# Side-chain variants of a minibinder against a phage tail protein

The target was a phage tail protein, with the sequence: MFKQVFLYDGIPYLAYKGEDGEYQYPEEAWTETPPPEGIYSPFFFNGNEWIGVTKEEWESNKVDENEEPRVPSDNEYMLAQAQMQVTKTANQLVKTQNEQAETLKEVTKKEQRMQVLEEQQANTMLELAKLKGE

The starting minibinder had the sequence: SNLLKKKKEKLLRDALKGLKKMMDAFIEVKRTGSPKALRNFLKERRKLAKEVAKKLKNAVSDDEKKSYEKVKELVDEGDYNNALAKGFTIALN

Computed backbone of the complex, before any changes:
């Protein structure tokens, strides 16, 4: 009934199976591959692997998460900008990957057509050999 | 057992509300880049991670206890993305 996926930003998401039997995925770019242990936010999935920061980098960039609002710190501001940059990069990557996938589909269709023609030629050559009565 | 599976399913269903709040807040961070929006997102993420860890304590089997302790450790360190990811993985098992 539930399936876990991950936004390219590293945020976990629970996809719920709807009434039509299809999982309800987020609109944002997502992967089934979880971030590995030992890397820290901000996460980025580049289409093949997760990229993150070391524990030391994460600790030095942490924001104070107490409940009381205050004047934003430099770290809070920088973290917000970093999240926006990761999201923009992830969206651009997904767009590029979709364009590459369409190109590969076209190439694969042409290769499959060529393979069928080659098989037809091989079969014709075999039939010709049979007709020679050898 | 059946009882633990029911507790895990309830945990996942209960998490949907907090997940929606966290995702709505994250969308606002992306839209605005505002430190206030970021603070709200961090608050919602922390709240959900702590809720999942709390509920997971009573939903794990004996052979899942080490994995649960790792989730609790991640929450205590403030590593809420990893805490949620591992907590959901245990609850989906």

All structures and changes in binding were predicted computationally, and none was confirmed by measurement.

## 1. D79I

With D79I in place, the binder was predicted to bind far worse than the starting design, which remained the baseline. Asp79, in a binder loop, had rested against the target's Tyr40 and Trp58, whereas the variant could not be placed reliably. Despite these aromatic neighbours, a branched, nonpolar side chain apparently did not suit the loop.

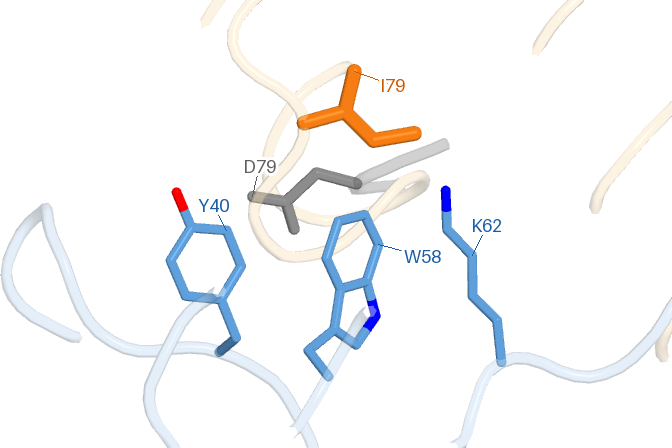
D79I is overlaid on the baseline pose near target Tyr40, Trp58 and Lys62, with the old side chain gray, the new one orange and target residues blue. Dashes in these pictures mark polar contacts in a single prediction; the text goes by what most predictions agree on, which may be fewer bonds.

## 2. L42R

As a result of L42R, much of the predicted affinity was lost, and the swap was dropped. Leu42, on the binder's second helix, had lain against target Val63 and Glu65. Arginine could in principle pair with that glutamate, but no dependable binding mode emerged, suggesting that leucine's compact hydrophobic shape mattered more than a complementary charge.

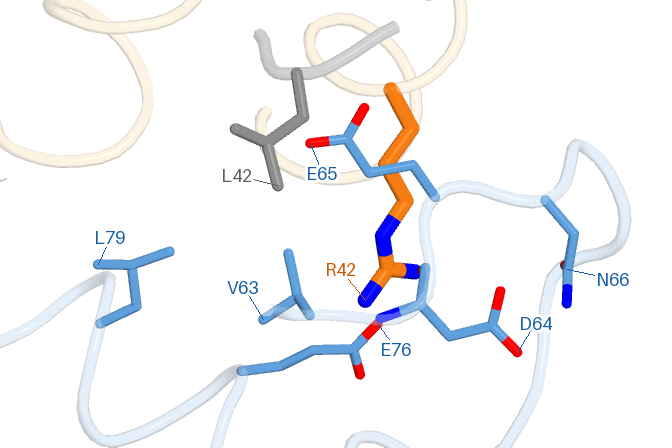
L42R is overlaid on the baseline pose near target Val63, Glu65 and Glu76.

## 3. N81Y

With N81Y in place, the target was predicted to be engaged far more weakly than by the baseline, so Asn81 stayed. This residue of the binder's fourth helix had only grazed target Asp9 through Pro12, Ser41 and Phe43. The variant's position was uncertain, perhaps because a site bordered by so many residues had no room for an aromatic ring.

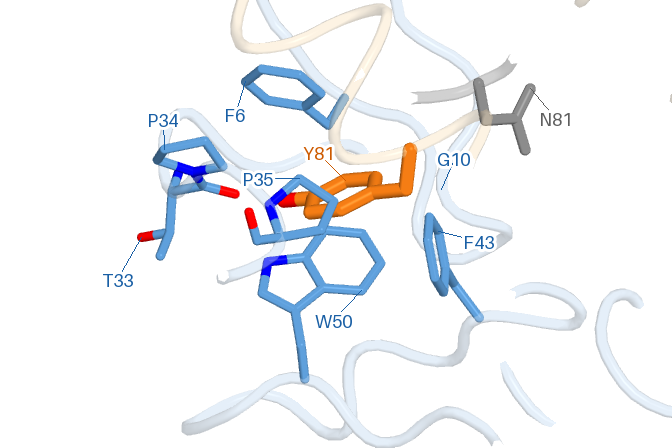
N81Y is overlaid on the baseline pose near target Phe6, Gly10, Phe43 and Trp50.

## 4. L42E

Carrying L42E, the binder was expected to bind far worse, and the baseline stood. Leucine's contacts with target Val63 and Glu65 gave way to no convincing arrangement. Repulsion from Glu65 may have contributed, but since arginine had also fared badly, the simpler inference was that this binder position tolerated neither charge.

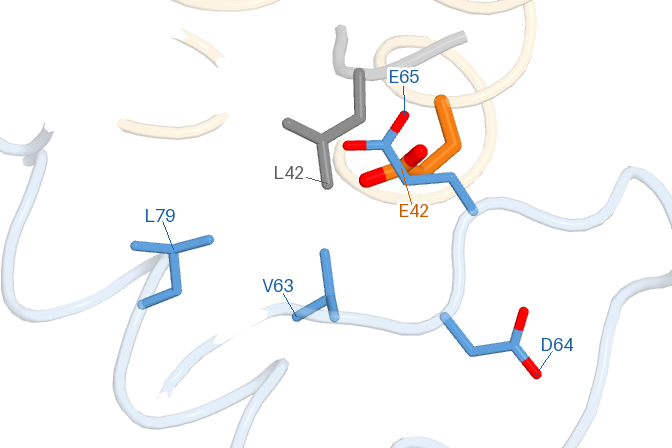
L42E is overlaid on the baseline pose near target Val63, Asp64 and Glu65.

## 5. I27R and F88Y

As a result of I27R and F88Y, predicted affinity was gained, and both swaps entered the baseline. On the binder's first helix, Ile27 had scarcely reached target Glu28, whereas the longer, positively charged Arg27 formed a salt bridge with it. On the fourth helix, Tyr88 kept phenylalanine's contacts with target Gln4, Pro12 and Leu14 while adding a hydroxyl group.

Binder Asn81 and Ala85 also settled against target Pro12, although binder Arg39 lost its hydrogen bond to the backbone of target Arg70. The salt bridge was a plausible source of the gain, but neither swap was tested alone.

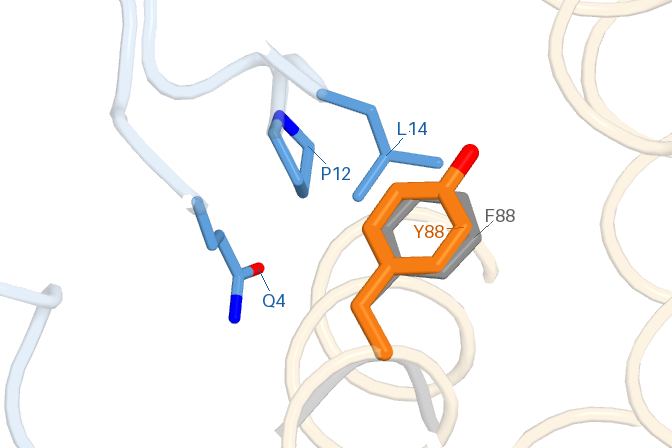
F88Y is shown with target Gln4, Pro12 and Leu14.

## 6. E9D

With E9D in place, modelled engagement of the target fell far below the baseline's, and Glu9 was retained. This residue of the binder's first helix had leaned on target Phe2, and the variant found no reliable placement. Aspartate keeps the charge but is one methylene shorter and less favorable in helices, so reach or helix stability may have suffered.

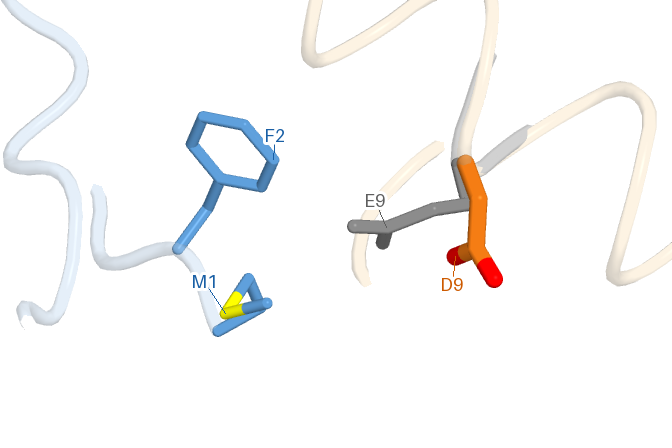
E9D is overlaid on the baseline pose near target Met1 and Phe2.

## 7. G33A and A85G

With G33A and A85G in place, the binder was predicted to bind far worse, and neither was kept. Gly33, in a binder loop, had brushed target Ala80, Gln81 and Met84. Ala85, on the fourth helix, had contacted target Phe6 and Pro12 and hydrogen-bonded through its backbone to target Gln4. The new complex was poorly defined. An added methyl group could have strained the loop, or a removed one loosened the helix and its packing, but the effects could not be separated.

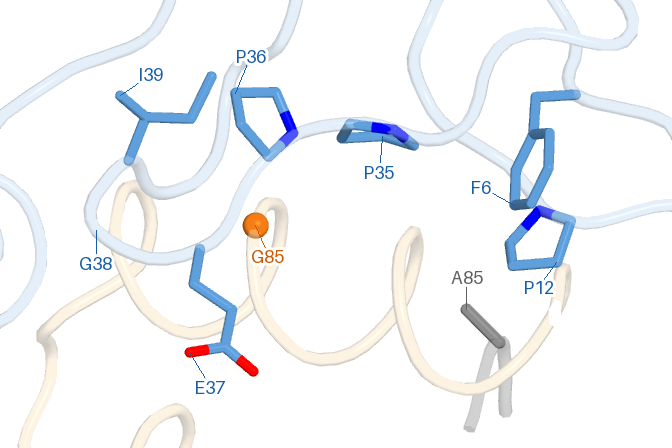
A85G is overlaid on the baseline pose near target Phe6, Pro12 and Ile39.

## 8. D79Y

D79Y brought a large loss of predicted affinity and was discarded. The binder's loop aspartate had sat against target Tyr40 and Trp58, yet a ring that might have stacked with them yielded no trustworthy structure. Taken with D79I, this suggested that the position disfavored bulky, largely hydrophobic side chains.

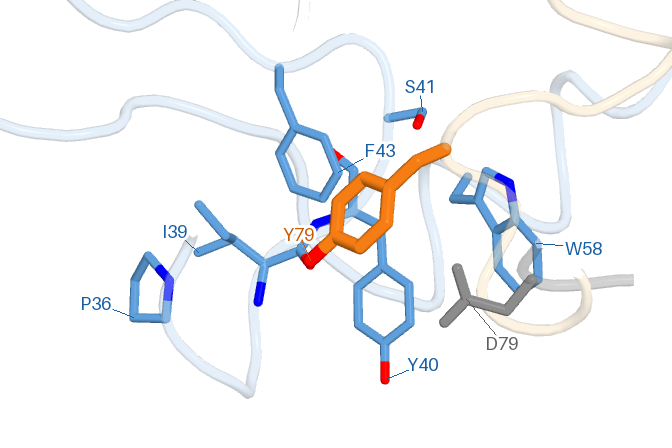
D79Y is overlaid on the baseline pose near target Tyr40, Ser41 and Trp58.

## 9. E77I

With E77I in place, the target was expected to be held far less well than by the baseline, which was unchanged. Glu77, on the binder's third helix, had hydrogen-bonded through its backbone to target Lys62. Isoleucine has the same backbone groups, so this contact alone did not explain why the variant lacked a well-defined position.

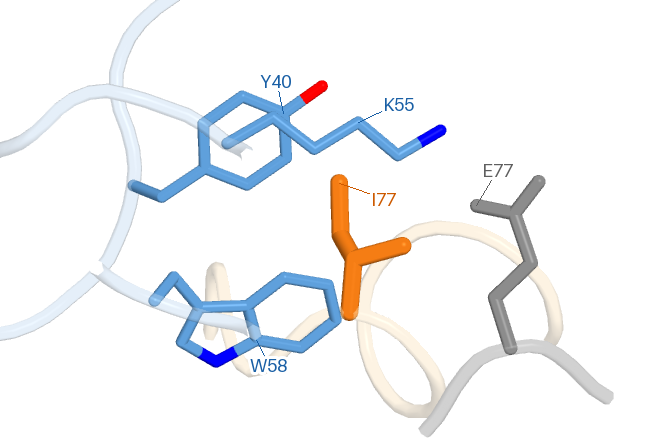
E77I is overlaid on the baseline pose near target Tyr40, Lys55 and Trp58.

## 10. L12R

Carrying L12R, the binder was computed to bind far worse, and Leu12 stayed. From the binder's first helix, it had covered the hydrophobic target residues Phe2 and Leu14. The arginine variant could not be positioned with confidence, probably reflecting the cost of pressing a charged group against a nonpolar patch.

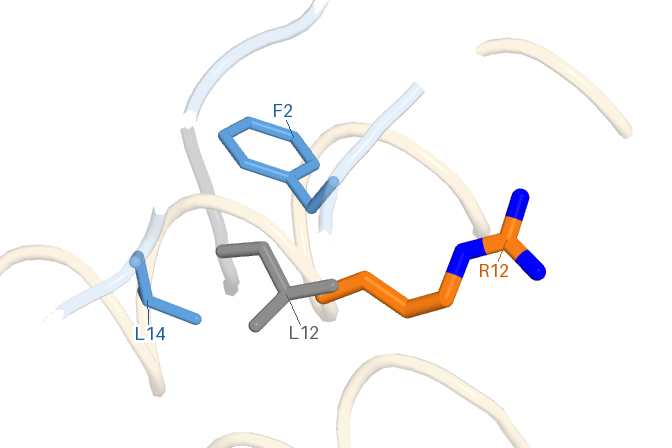
L12R is overlaid on the baseline pose near target Phe2 and Leu14.

## 11. L19Q

As a result of L19Q, predicted affinity rose, and the swap joined the baseline. Leu19, on the binder's first helix, had rested on Tyr13 and Leu14 in a target strand. Glutamine preserved that packing and added a hydrogen bond to the Leu14 backbone, so its amide plausibly satisfied a polar group that leucine could not.

Elsewhere, binder Met22 met target Ile11, binder Asn81 met target Phe43, and binder Arg46 hydrogen-bonded to the backbone of target Glu65.

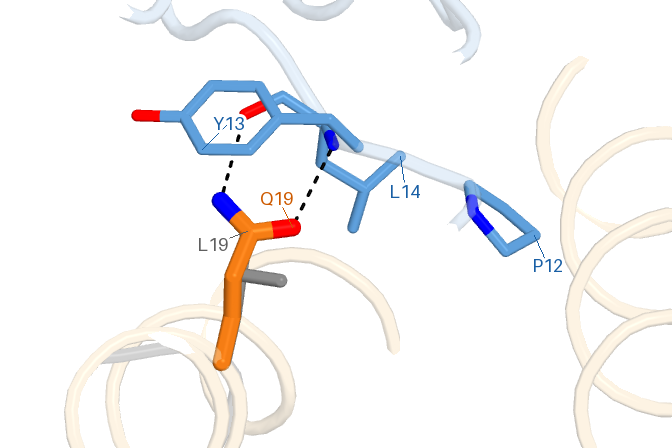
L19Q is shown with target Pro12, Tyr13 and Leu14.

## 12. Q19L and L42K

With Q19L and L42K in place, the target was predicted to be engaged far worse than by the baseline, and both were rejected. The first swap removed the amide that bonded to the backbone of target Leu14, and the second put a charge where leucine had met target Val63 and Glu65. No credible complex resulted. Because the variant differed from the trial 5 design only by L42K, lysine was the likely main cause.

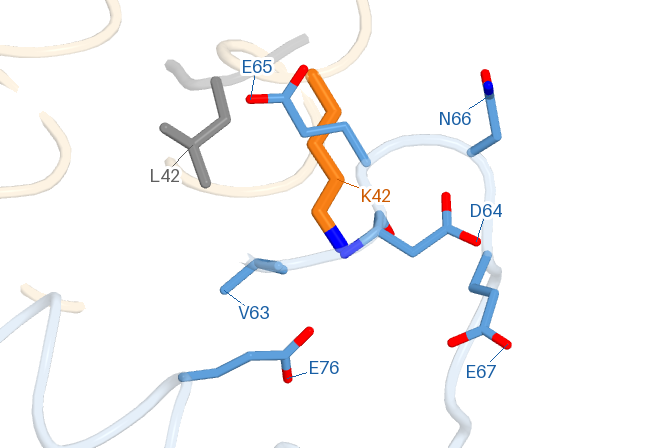
L42K is overlaid on the baseline pose near target Val63, Glu65 and Glu67.

## 13. V29T and R46L

With V29T and R46L in place, the binder was predicted to bind about as well as before, and the baseline stood. Val29, on its first helix, had lightly touched target Ala80 and Gln83. Arg46, on the second, had held target Glu65 through packing, a salt bridge and a hydrogen bond to its backbone. Neither replacement kept a steady contact.

The binder shifted, separating its Phe26, Lys30 and Pro35 from target Leu7, Glu28 and Pro72, respectively. These losses did not explain the level outcome, which implied that Arg46 was dispensable.

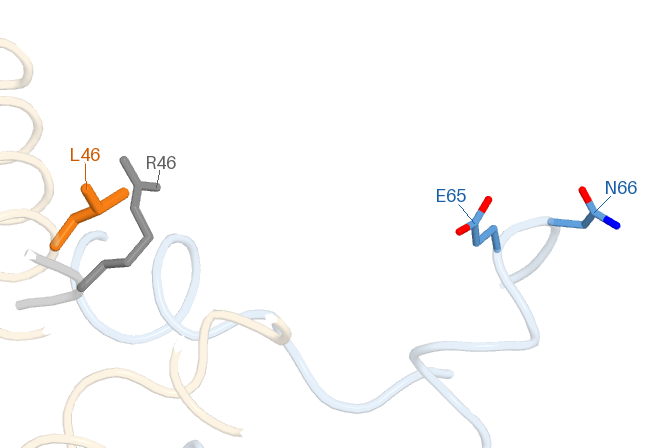
R46L is shown with target Glu65 and Asn66.

## 14. M22W

As a result of M22W, predicted affinity was neither appreciably gained nor lost, and methionine was retained. On the binder's first helix, Met22 had touched target Ile11, and the larger tryptophan also reached Pro12. Binder Arg13 gained a hydrogen bond to target Tyr16, but binder Phe41 and Asn81 parted from target Ile11 and Pro12, respectively. The ring seemed mainly to redistribute packing over the same patch.

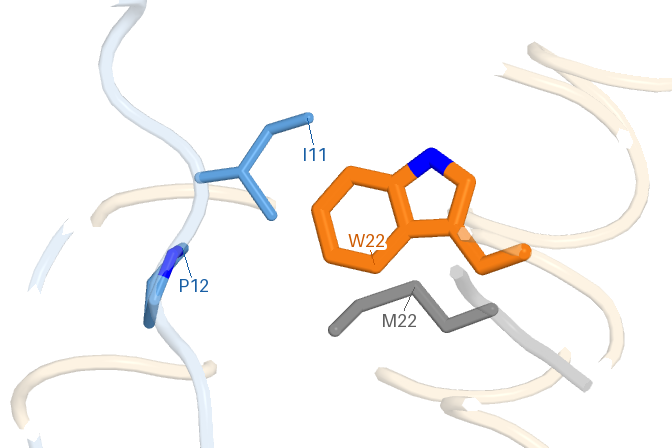
M22W is shown with target Ile11 and Pro12.

## 15. R39N

With R39N in place, modelled engagement of the target roughly matched the baseline's, and the swap was not adopted. Arg39, on the binder's second helix, had contacted target Pro69 and formed a salt bridge with target Glu76. The shorter, neutral asparagine lay against target Pro72 instead.

Binder Leu38 gained contact with target Tyr77, while binder Pro35 left Pro72 and binder Arg46 loosened its hold on target Glu65. Either the salt bridge contributed little or the new packing offset its loss.

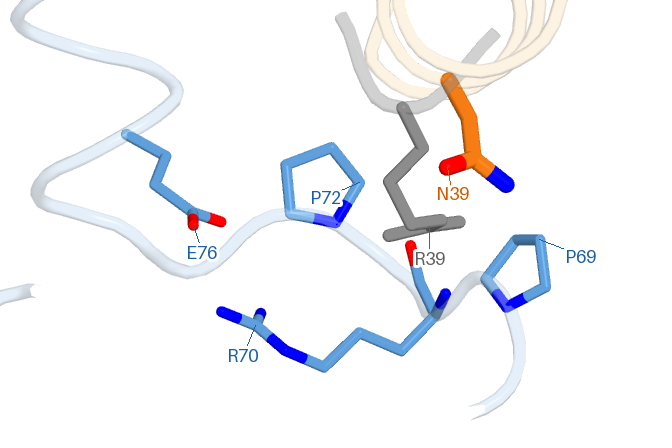
R39N is shown with target Pro69, Arg70, Pro72 and Glu76.

## 16. L42Y and G78F

Carrying L42Y and G78F, the binder was expected to bind far worse, and neither was carried forward. Its Leu42 had adjoined target Val63 and Glu65, and its loop residue Gly78 had skimmed target Trp58. With both rings added, the binding geometry became uncertain. Tyrosine may have fitted leucine's place poorly, or the loop may have needed glycine's conformational freedom, but neither swap was isolated.

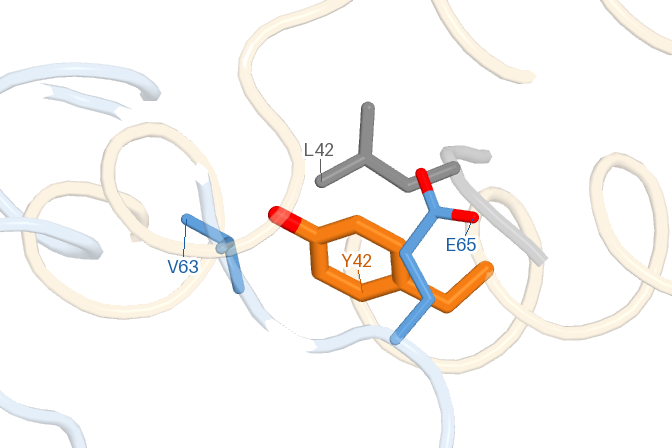
L42Y is overlaid on the baseline pose near target Val63 and Glu65.

## 17. R13M and R46S

R13M and R46S together left predicted affinity about the same, so the baseline was kept. On the binder's first helix, Met13 preserved arginine's contact with target Phe2 and extended to Tyr16, suggesting that packing mattered more than charge there. On the second, Ser46 gave up the interactions with target Glu65, and binder Pro35 lost touch with target Tyr77. As in trial 13, Arg46 appeared replaceable.

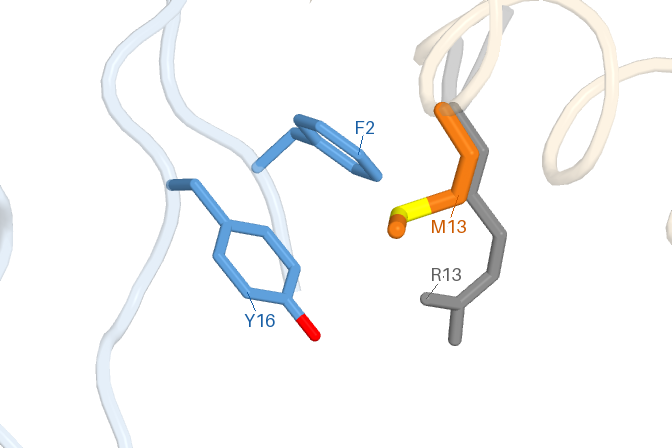
R13M is shown with target Phe2 and Tyr16.

## 18. D79Q

With D79Q in place, the target was predicted to be engaged better than by the baseline, and the swap was kept. In that baseline, the binder's loop residue Asp79 had rested on target Trp58. Gln79 instead lay against target Tyr40 and Ser41, hydrogen-bonding to both the backbone and side chain of the serine. A flexible amide probably combined more reach than aspartate with a bonding pattern that isoleucine and tyrosine could not supply.

The binder also shifted. Its Glu77 gained packing and a hydrogen bond with target Tyr40, although it approached the like charge of target Glu59. Binder Pro35 left target Pro72, and binder Arg46 lost its packing and hydrogen bond with target Glu65.

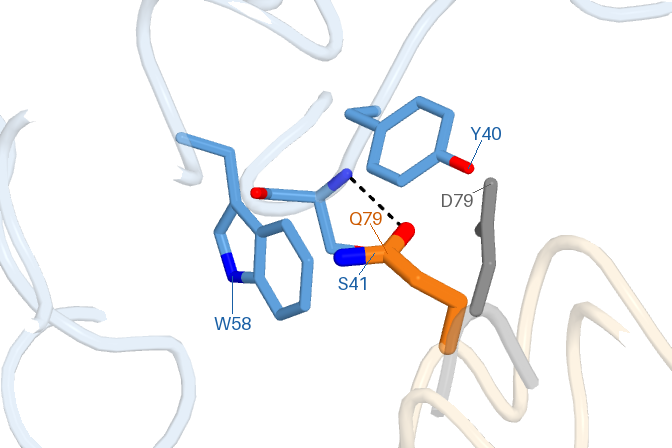
D79Q is shown with target Tyr40, Ser41 and Trp58.

## The resulting design and the target's preferences

The best design combined L19Q, I27R, D79Q and F88Y. It ranked far above the start in predicted binding, and its interface was modelled with confidence.

Its sequence was: SNLLKKKKEKLLRDALKGQKKMMDAFREVKRTGSPKALRNFLKERRKLAKEVAKKLKNAVSDDEKKSYEKVKELVDEGQYNNALAKGYTIALN

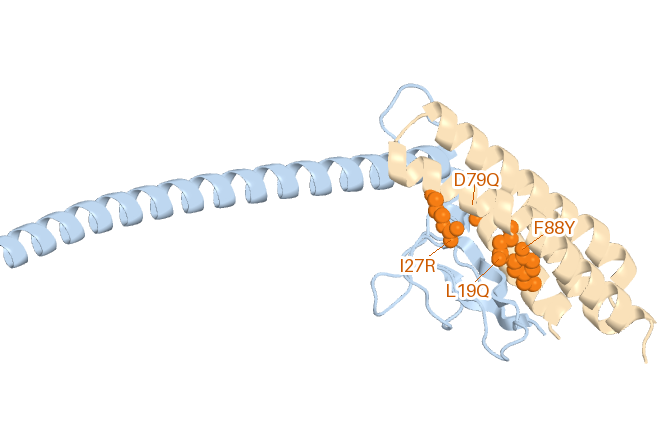
The whole final complex is shown with the target pale blue, the binder pale orange and the side chains that differ from the start as orange spheres.

The predictions favored hydrophobic cover for the target's strands. Binder Leu12, Leu16 and Leu92 gathered around target Phe2, while binder Met22, Met23, Phe26 and Phe41 covered the patch formed by target Leu7, Ile11 and Tyr13. The binder's small Ala85 and aromatic Tyr88 lay over target Pro12. Several of these positions were never varied, so their importance rested on modelled contacts alone.

Around this packing, the predictions favored long polar side chains with specific partners: binder Gln19 for the backbone of target Leu14, Gln79 for target Ser41, and Glu77 for target Tyr40 and Lys55. Binder Arg27 paired with target Glu28, although its benefit was seen only alongside Tyr88. The arginines at binder positions 13, 39 and 46 appeared replaceable.

The predictions disfavored arginine at binder position 12, a shorter acid at 9, isoleucine at 77, and hydrophobic bulk at 79 or 81, as well as the paired swaps that altered Gly33 with Ala85 or Leu42 with Gly78. They also favored keeping leucine at 42 and avoiding charge there, since every variant replacing it fared far worse, even though it was no longer among the contacts in the final complex.